Redesigning a nanobody against a CheW-like protein

The surface this nanobody covers is made mostly of beta strands, where hydrophobic side chains lie among charged ones and some backbone groups are open to hydrogen bonding. It belongs to the target, a CheW-like domain-containing protein from Devosia chinhatensis.

Target sequence: MDTPGQYVTFTCAGRSLAIDIMSVREIRGWTPTTQMPGQNGSDGILDIRGAVVRIFDLARMIGGDWSDKTPDSKVVIVVSISGEDVGLIVDTVSDIVFAGVDDMRQVPKAERNTAVRGLIKVEEQLVSILDPDALLDPRSF

Starting nanobody: QVQLVESGGGLVQAGGSLRLSCAASGFTFPIKPMYWYRQAPGKEREWVAAIRVSTGRTEYADSVKGRFTISRDNAKNTVYLQMNSLKPEDTAVYYCYVFSKYLYWGQGTQVTVSA

A model of the two together, with the target as the first chain:
């Protein structure tokens, strides 16, 4: 449910994106992950505060413009998805902004079946709201 | 070294008041907003209040509007949460969150509101 509130804005694969701050547990600098090839769909794991957290490269999941940023300059956003914390590697985190009712926009019909559940207007730009629960659903990509 | 130190928690009767403090130091990048979150036993952590350091703009969760006030001391990088008309459902560990380049938080301070 997209509601007025605070959103973390960030970039990944040439796209401007947002996630409801209520889903965000942590934002940290990228560190090398432990590679676990049997971790279906994940790009490794990290130990975050004593818990094993699966890490996903968001650029790989959403596709888009190739980034020239090195891994050590990227950022990990830890989000709660269906009761599990997972880490999303993104290019940069821009800000945390308040979006009011008048800032909200509907997703065009042509963009259905993606993990984008809405748009917010930030300083004359539209930023796509990701649905964290849809990120691990293969039908969303 | 980045440090966030919450203080001011304690036991208070319903209808009472407490003032929480969060002192932030050691940040290399500018602090943009600062927040209070809370986590009640058996519940997920929830956002309570935010202040944008550069503008002083505040935002509140609906459950605390009119009762809680977030403010800051610009000279000390310190944020306060004045909590009035406290209710038992405000019982939680309160955490200070700071966004700079990354999102940081402290160890929390316990607030217990007895009926």
């Amino acid at each position: 449910m997209d509601t007025p509130g605070q959103y973390v804005t960030f970039t990944c694969a040439g796209r401007s994106l947002a996630i409801d701050i209520m889903s965000v547990r942590e934002i940290r600098g990228w560190t090398p992950t432990t590679q676990m090839p049997g971790q279906n769909g994940s790009d490794g794991i990290l130990d975050i505060r004593g818990a094993v957290v699966r890490i996903f490269d968001l650029a790989r999941m959403i596709g888009g413009d190739w980034s020239d940023k090195t891994p050590d300059s990227k950022v990990v956003i830890v989000v709660s998805i269906s009761g599990e914390d997972v880490g999303l590697i993104v290019d940069t985190v821009s800000d945390i902004v308040f979006a009011g009712v008048d800032d909200m926009r509907q997703v065009p019909k042509a963009e259905r079946n993606t993990a984008v559940r809405g748009l917010i207007k930030v300083e004359e730009q539209l930023v796509s709201i990701l649905d964290p629960d849809a990120l691990l659903d293969p039908r969303s990509f | 070294q980045v440090q966030l130190v919450e203080s001011g928690g304690g036991l208070v009767q319903a209808g009472g008041s407490l003032r929480l403090s969060c002192a932030a130091s050691g940040f290399t990048f500018p602090i943009k907003p600062m927040y209070w979150y809370r986590q009640a036993p058996g519940k997920e952590r929830e956002w309570v209040a935010a202040i944008r350091v550069s503008t002083g703009r505040t935002e509140y969760a609906d459950s605390v509007k009119g009762r809680f006030t977030i403010s800051r001391d610009n000279a000390k990088n310190t944020v306060y949460l004045q909590m009035n008309s406290l209710k038992p459902e405000d019982t939680a560990v309160y955490y200070c969150y700071v966004f700079s380049k990354y999102l940081y938080w402290g160890q929390g301070t316990q607030v217990t509101v007895s009926a």

Every structure and binding effect described here is predicted by computation, not measured. Residues are numbered sequentially along each chain, not by an antibody scheme, and CDR1 to CDR3 are the binder's variable loops. Each design makes one replacement in the current lead, the best binder so far, and is compared with it.

1. Q: The binder's Ala50, in CDR2, only grazes target Gln6. What comes of changing alanine 50 to leucine? A: The design ranks worse than the starting nanobody, which remains the current lead. No reliable binding position emerges, possibly because a larger side chain has too little room here.

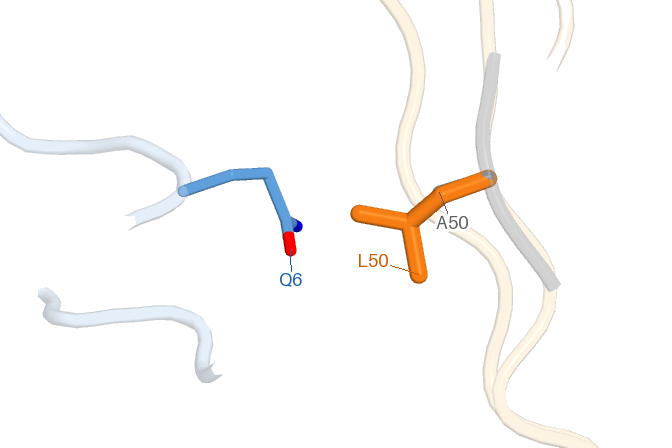
Alanine 50 to leucine, overlaid on the earlier pose near target Gln6, with the old side chain gray, the new one orange and the target blue. In every panel, a dashed line is a polar contact in that particular model; the discussion ignores those that don't recur across predictions.

2. Q: Leu103, in CDR3, rests against target Ile27, and their backbones share a hydrogen bond. How does leucine 103 to arginine fare? A: It is predicted to bind more weakly and is dropped. The complex becomes uncertain. A long, charged side chain is probably a poor partner for the hydrophobic isoleucine.

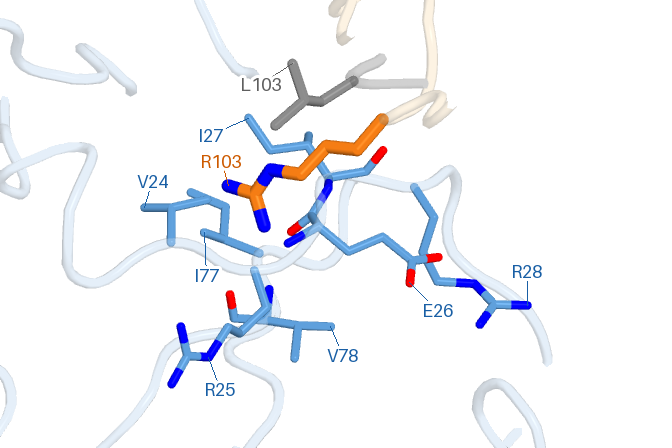
Leucine 103 to arginine, overlaid on the earlier pose, with target Val24 through Arg28, Ile77 and Val78.

3. Q: Phe99, in CDR3, lies across target Val93, Asp95 and Ile96. What does phenylalanine 99 to lysine do? A: This replacement ranks worse, so Phe99 stays. The binder cannot be placed with confidence. Although lysine could in principle pair with the aspartate, covering the hydrophobic residues around it seems to matter more.

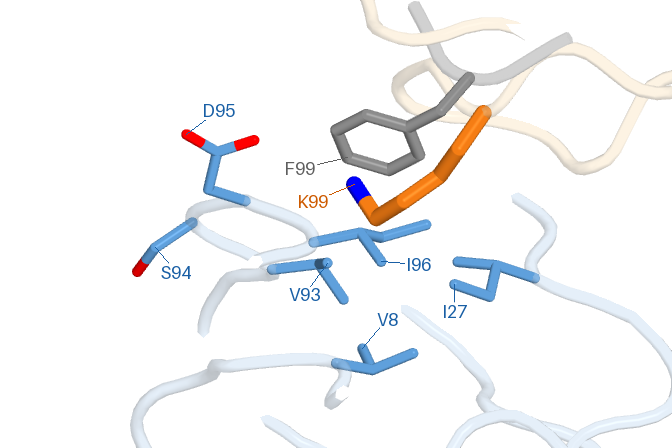
Phenylalanine 99 to lysine, overlaid on the earlier pose, with target Val8, Ile27 and Val93 through Ile96.

4. Q: Arg52, in CDR2, forms a salt bridge with target Asp95 and a hydrogen bond to the backbone of target Ile96. What follows from arginine 52 to leucine? A: Weaker binding is predicted, and the current lead stands. There is no dependable pose to inspect, but leucine's side chain can make neither polar interaction, which is a likely cause.

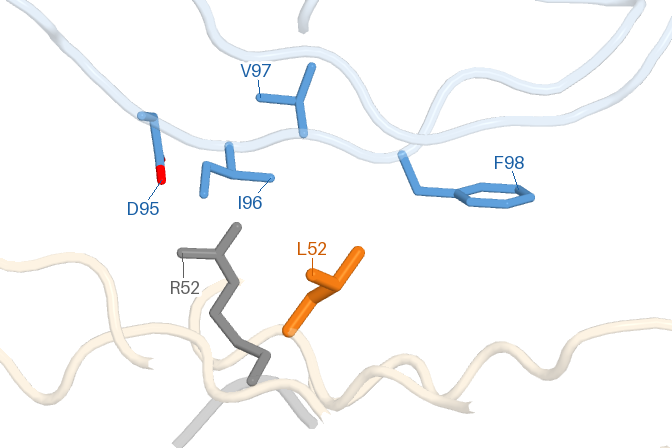
Arginine 52 to leucine, beside target Asp95 through Phe98.

5. Q: The binder's Leu103 meets target Ile27 through both side chain and backbone. What about leucine 103 to valine? A: The design ranks worse and is set aside. Its placement on the target is unresolved. Valine is hydrophobic too, but it is shorter and branches next to the backbone, so leucine's reach and shape may be what count.

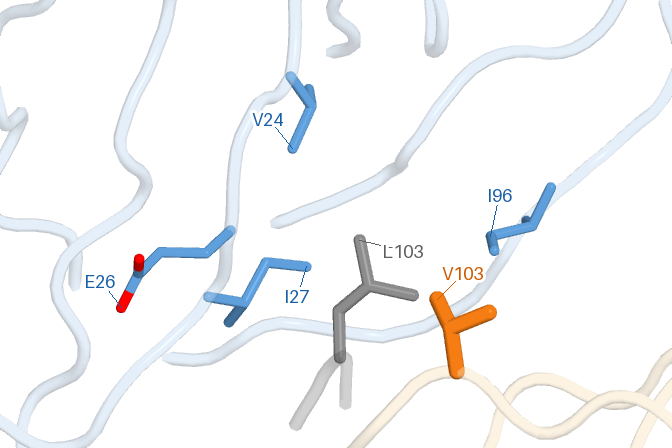
Leucine 103 to valine, with target Val24, Glu26, Ile27 and Ile96.

6. Q: Phe29, in CDR1, has no lasting contact with the target. Does phenylalanine 29 to aspartate make a difference? A: The ranking is essentially unchanged, and the replacement is not kept. Aspartate does not engage the target either. Binder Glu59 loses contact with target Phe98, and binder Trp105 with target Arg25, at no apparent net cost.

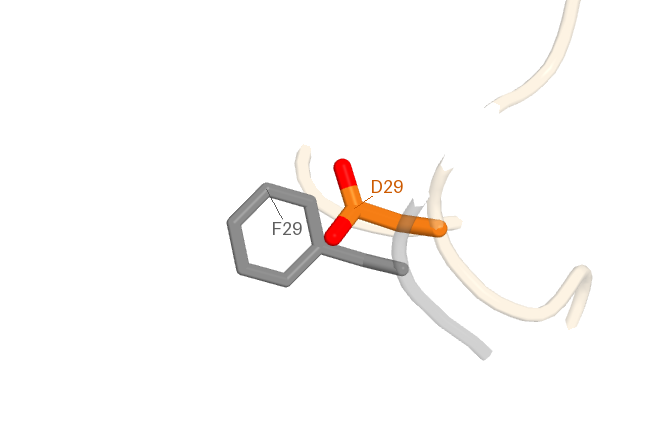
Phenylalanine 29 to aspartate, with no target residue near enough to draw.

7. Q: Tyr35, in CDR1, leans on target Ile96. What is the effect of tyrosine 35 to leucine? A: The design ranks better and becomes the current lead. Leu35 sits against target Gln6 instead. A smaller, nonpolar side chain may fit this space more comfortably than the aromatic ring while still reaching the target.

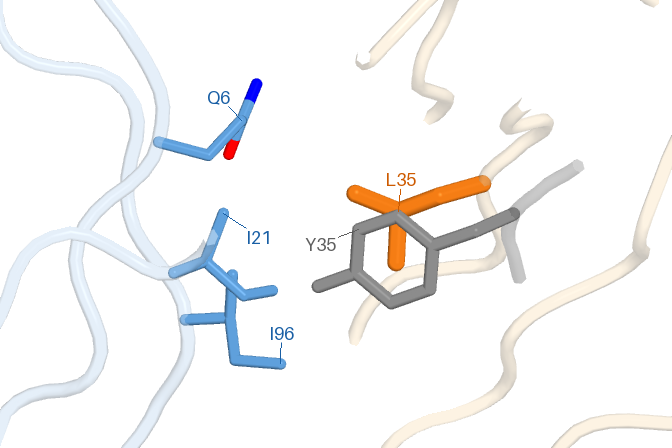
Tyrosine 35 to leucine, among target Gln6, Ile21 and Ile96.

8. Q: Lys101, in CDR3, makes no consistent contact with the target. Where does lysine 101 to arginine rank? A: About level with the current lead, which keeps its lysine. Arg101 merely brushes target Ser73 and Val93. The charge is the same, and such glancing contacts probably add little.

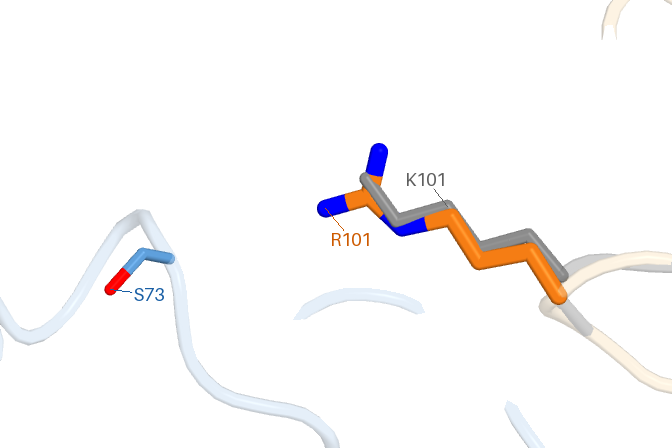
Lysine 101 to arginine, near target Ser73.

9. Q: In the current lead, Phe29 still forms no steady contact with the target. What happens with phenylalanine 29 to glutamate? A: This design is predicted to bind more tightly, and Glu29 is carried forward alongside Leu35. Glutamate has no steady target contact either, so contacts do not explain the gain. The similar aspartate makes no difference in an earlier lead, so negative charge alone is a doubtful explanation.

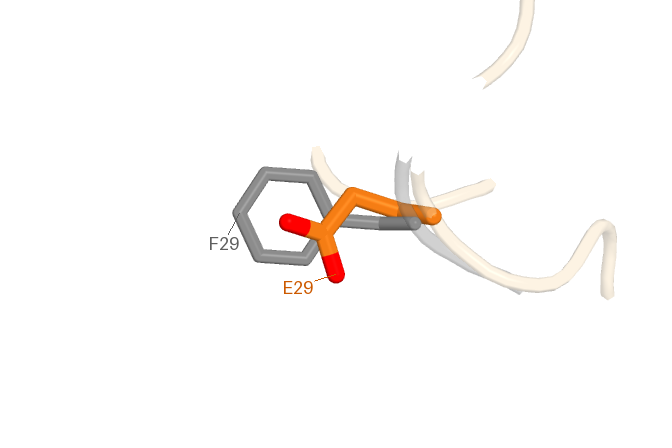
Phenylalanine 29 to glutamate, with the target too distant to appear.

10. Q: The binder's Arg52 pairs with target Asp95 and hydrogen bonds to the target backbone at Ile96. How does arginine 52 to lysine compare? A: It ranks far worse, and arginine stays. Lys52 keeps both interactions, and binder Pro33 even gains contact with target Ile96, so the contacts do not account for the drop. Arginine's flat, branched guanidinium group may offer a bonding geometry that neither lysine nor leucine can match.

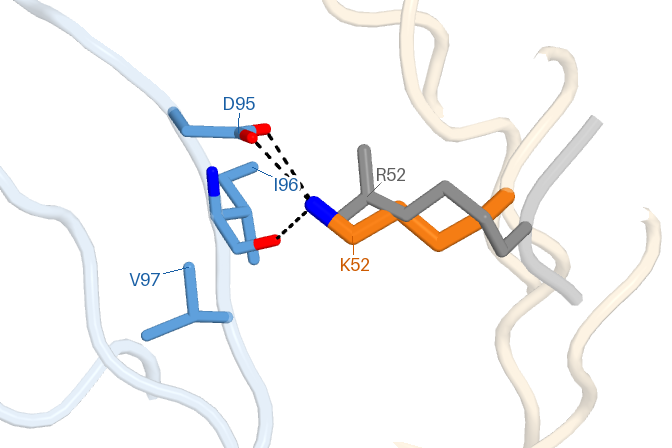
Arginine 52 to lysine, beside target Asp95, Ile96 and Val97.

11. Q: Tyr102, in CDR3, covers target Ile27, Arg28 and Gly29. What results from tyrosine 102 to glycine? A: Predicted binding is much weaker, and the design is discarded. No trustworthy arrangement of the complex is found. Glycine removes the whole side chain, presumably leaving this strand uncovered, and may also loosen the loop.

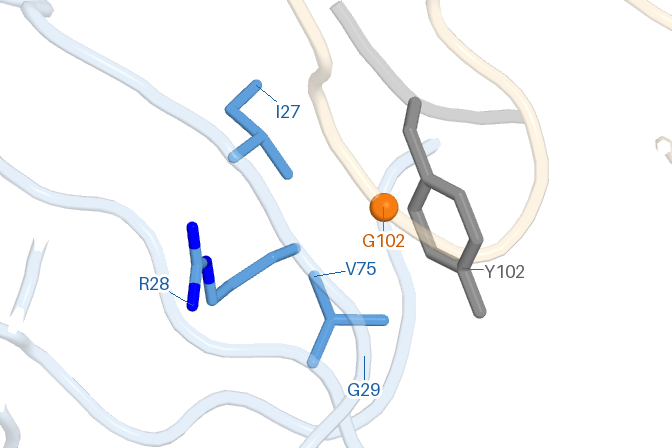
Tyrosine 102 to glycine, with target Ile27, Arg28, Gly29 and Val75.

12. Q: The binder's Leu35 sits against target Gln6. How does leucine 35 to threonine turn out? A: The design ranks far worse, so Leu35 remains. Thr35 hardly reaches Gln6, although binder Trp47 gains a hydrogen bond to that residue. Taken with the tyrosine result, this suggests a preference for a medium-sized hydrophobic side chain, with threonine too short or too polar.

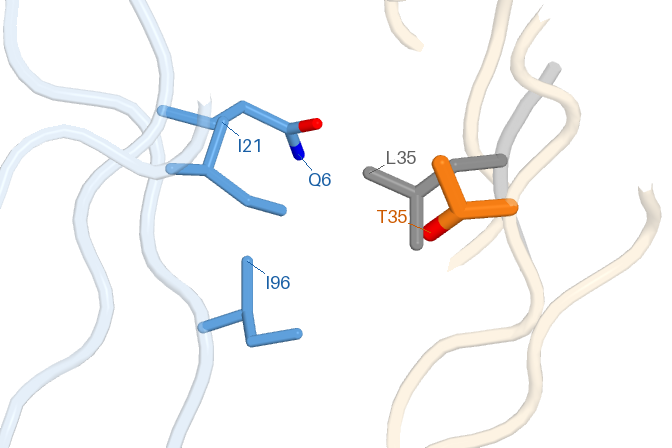
Leucine 35 to threonine, among target Gln6, Ile21 and Ile96.

13. Q: The binder's Leu103 touches target Ile27 and bonds to its backbone. What does leucine 103 to tryptophan bring? A: The design is predicted to bind far more weakly and is not adopted. It has no convincing docked position. The bulky ring system may crowd the paired backbones apart, and the arginine and valine results also point to a close fit around leucine.

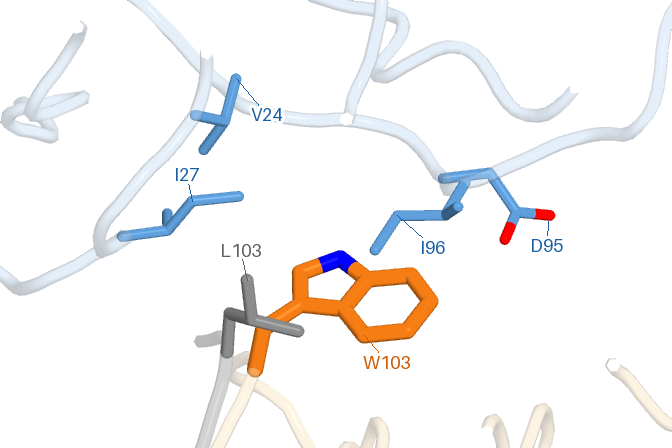
Leucine 103 to tryptophan, overlaid on the earlier pose, with target Val24, Ile27, Asp95 and Ile96.

14. Q: Pro33, in CDR1, has only faint contact with target Asp95 and Ile96. What comes of proline 33 to glutamine? A: It ranks better, and Gln33 joins Glu29 and Leu35 in the current lead. The glutamine presses against target Ile96 and hydrogen bonds to its backbone. Meanwhile target Ser94 loses a backbone hydrogen bond from binder Lys32 and its contact with binder Phe99. The gain could come from the new contacts or from freeing the binder's backbone of proline's constraint.

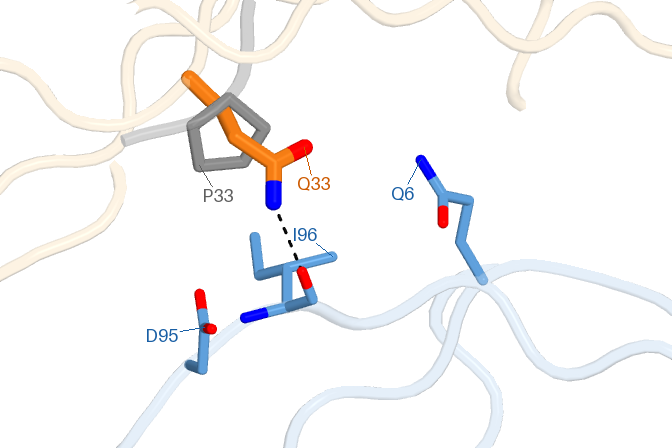
Proline 33 to glutamine, near target Gln6, Asp95 and Ile96.

15. Q: The binder's Phe99 spans target Val93, Asp95 and Ile96. How does phenylalanine 99 to isoleucine fare? A: Far weaker binding is predicted, leaving the current lead in place. Ile99 keeps Asp95 and Ile96 but misses Val93. The backbone bond between binder Leu103 and target Ile27 disappears, as do the contacts of binder Tyr37 and Glu46 with target Ile21 and Met22. Binder Lys32 regains its bond to target Ser94, and binder Leu35 reaches target Ile96. Such scattered changes suggest that the aromatic ring helps seat the whole nanobody.

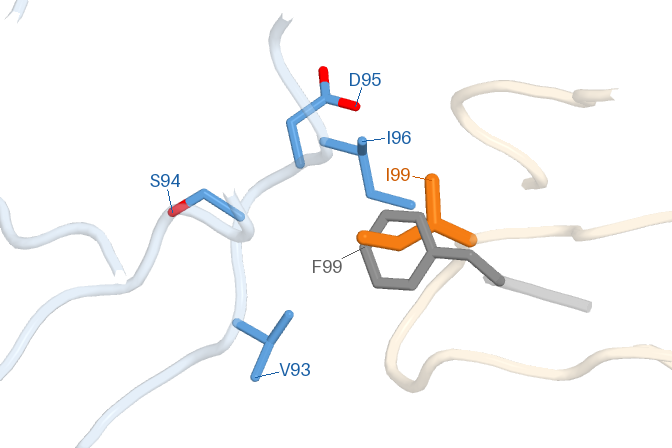
Phenylalanine 99 to isoleucine, beside target Val93 through Ile96.

16. Q: The binder's Gln33 lies against target Ile96 and hydrogen bonds to its backbone. What is the effect of glutamine 33 to valine? A: The two designs rank about the same, and Gln33 is retained. Val33 lacks the hydrogen bond and only skims target Asp95 and Ile96. The earlier gain here may therefore owe more to removing proline than to glutamine's contacts.

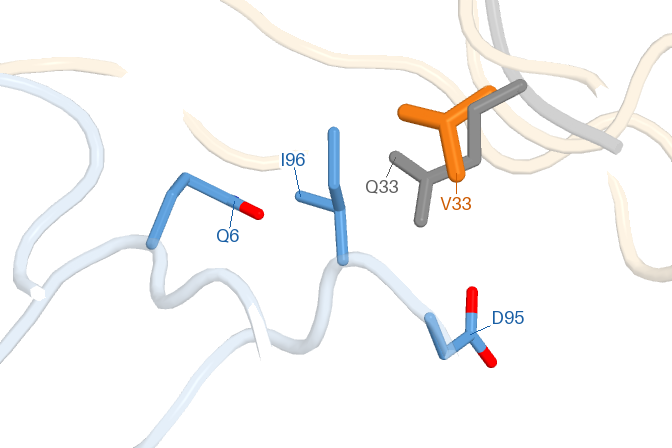
Glutamine 33 to valine, near target Gln6, Asp95 and Ile96.

17. Q: In the current lead, Tyr102 lies over target Ile27, Arg28, Gly29 and Val75. What happens with tyrosine 102 to alanine? A: This replacement ranks far worse and is dropped. Ala102 still meets Ile27 and Arg28 but not Gly29 or Val75. Like glycine, it appears too small to cover the patch.

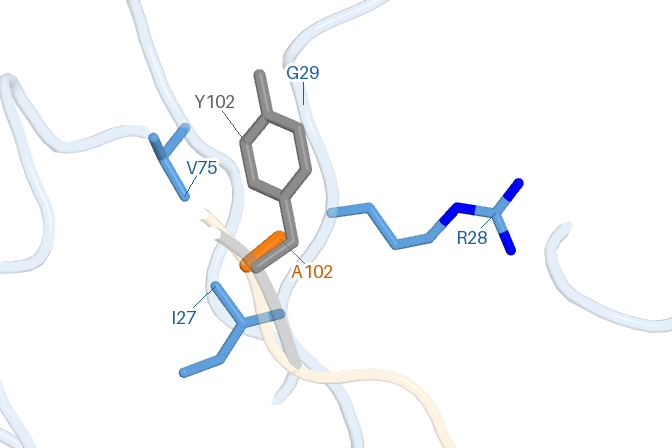
Tyrosine 102 to alanine, with target Ile27, Arg28, Gly29 and Val75.

18. Q: With binder Tyr102 on that same patch, what follows from tyrosine 102 to arginine? A: The design ranks worse, so tyrosine stays. Arg102 reaches target Ile27, Arg28 and Gly29 but not Val75, while binder Leu35 gains contact with target Ile96. The loss is milder than with glycine or alanine, suggesting that a long side chain partly stands in for the ring, though its positive charge may sit poorly beside target Arg28.

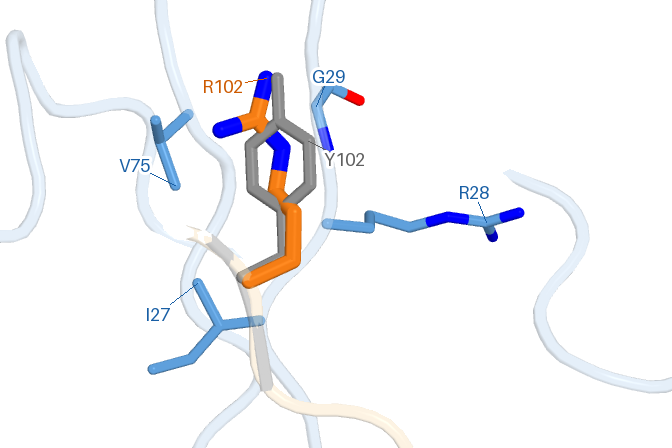
Tyrosine 102 to arginine, with target Ile27, Arg28, Gly29 and Val75.

The best overall is design 14, which combines tyrosine 35 to leucine, phenylalanine 29 to glutamate and proline 33 to glutamine, all in CDR1. It ranks far better than the starting nanobody, and its interface is predicted with moderate confidence.

Final nanobody: QVQLVESGGGLVQAGGSLRLSCAASGFTEPIKQMLWYRQAPGKEREWVAAIRVSTGRTEYADSVKGRFTISRDNAKNTVYLQMNSLKPEDTAVYYCYVFSKYLYWGQGTQVTVSA

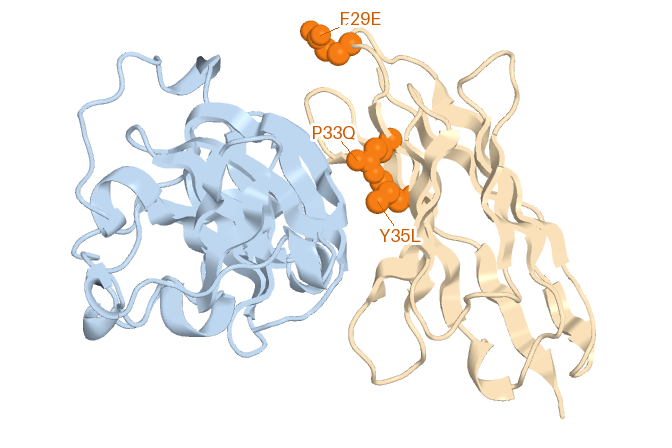
The whole final complex, with the target pale blue, the binder pale orange and the side chains that differ from the start as orange spheres.

The predictions favor a binder that holds two stretches of target strand. Along target Val93 to Ile96, they favor an aromatic Phe99 for packing and Arg52 for the salt bridge and backbone hydrogen bond. Along target Ile27 to Gly29, they favor the broad ring of Tyr102, which also reaches target Val75, and Leu103, whose backbone pairs with the target's. The binder's framework residues Tyr37, Glu46, Trp47 and Trp105, with Glu59 in CDR2, add surrounding contacts, but no replacement tests them.

In the binder's CDR1, the predictions favor a medium-sized hydrophobic residue at 35, glutamine or valine in place of proline at 33, and glutamate at 29, for reasons the contacts do not reveal. They argue against leucine at 50, threonine at 35, small residues at 102, and positive charge at 99, 102 or 103. Similar chemistry is no guarantee at the core of this interface: lysine at 52, isoleucine at 99, and valine or tryptophan at 103 are all predicted to weaken binding, so the target appears to select for side-chain shape as well as charge and hydrophobicity.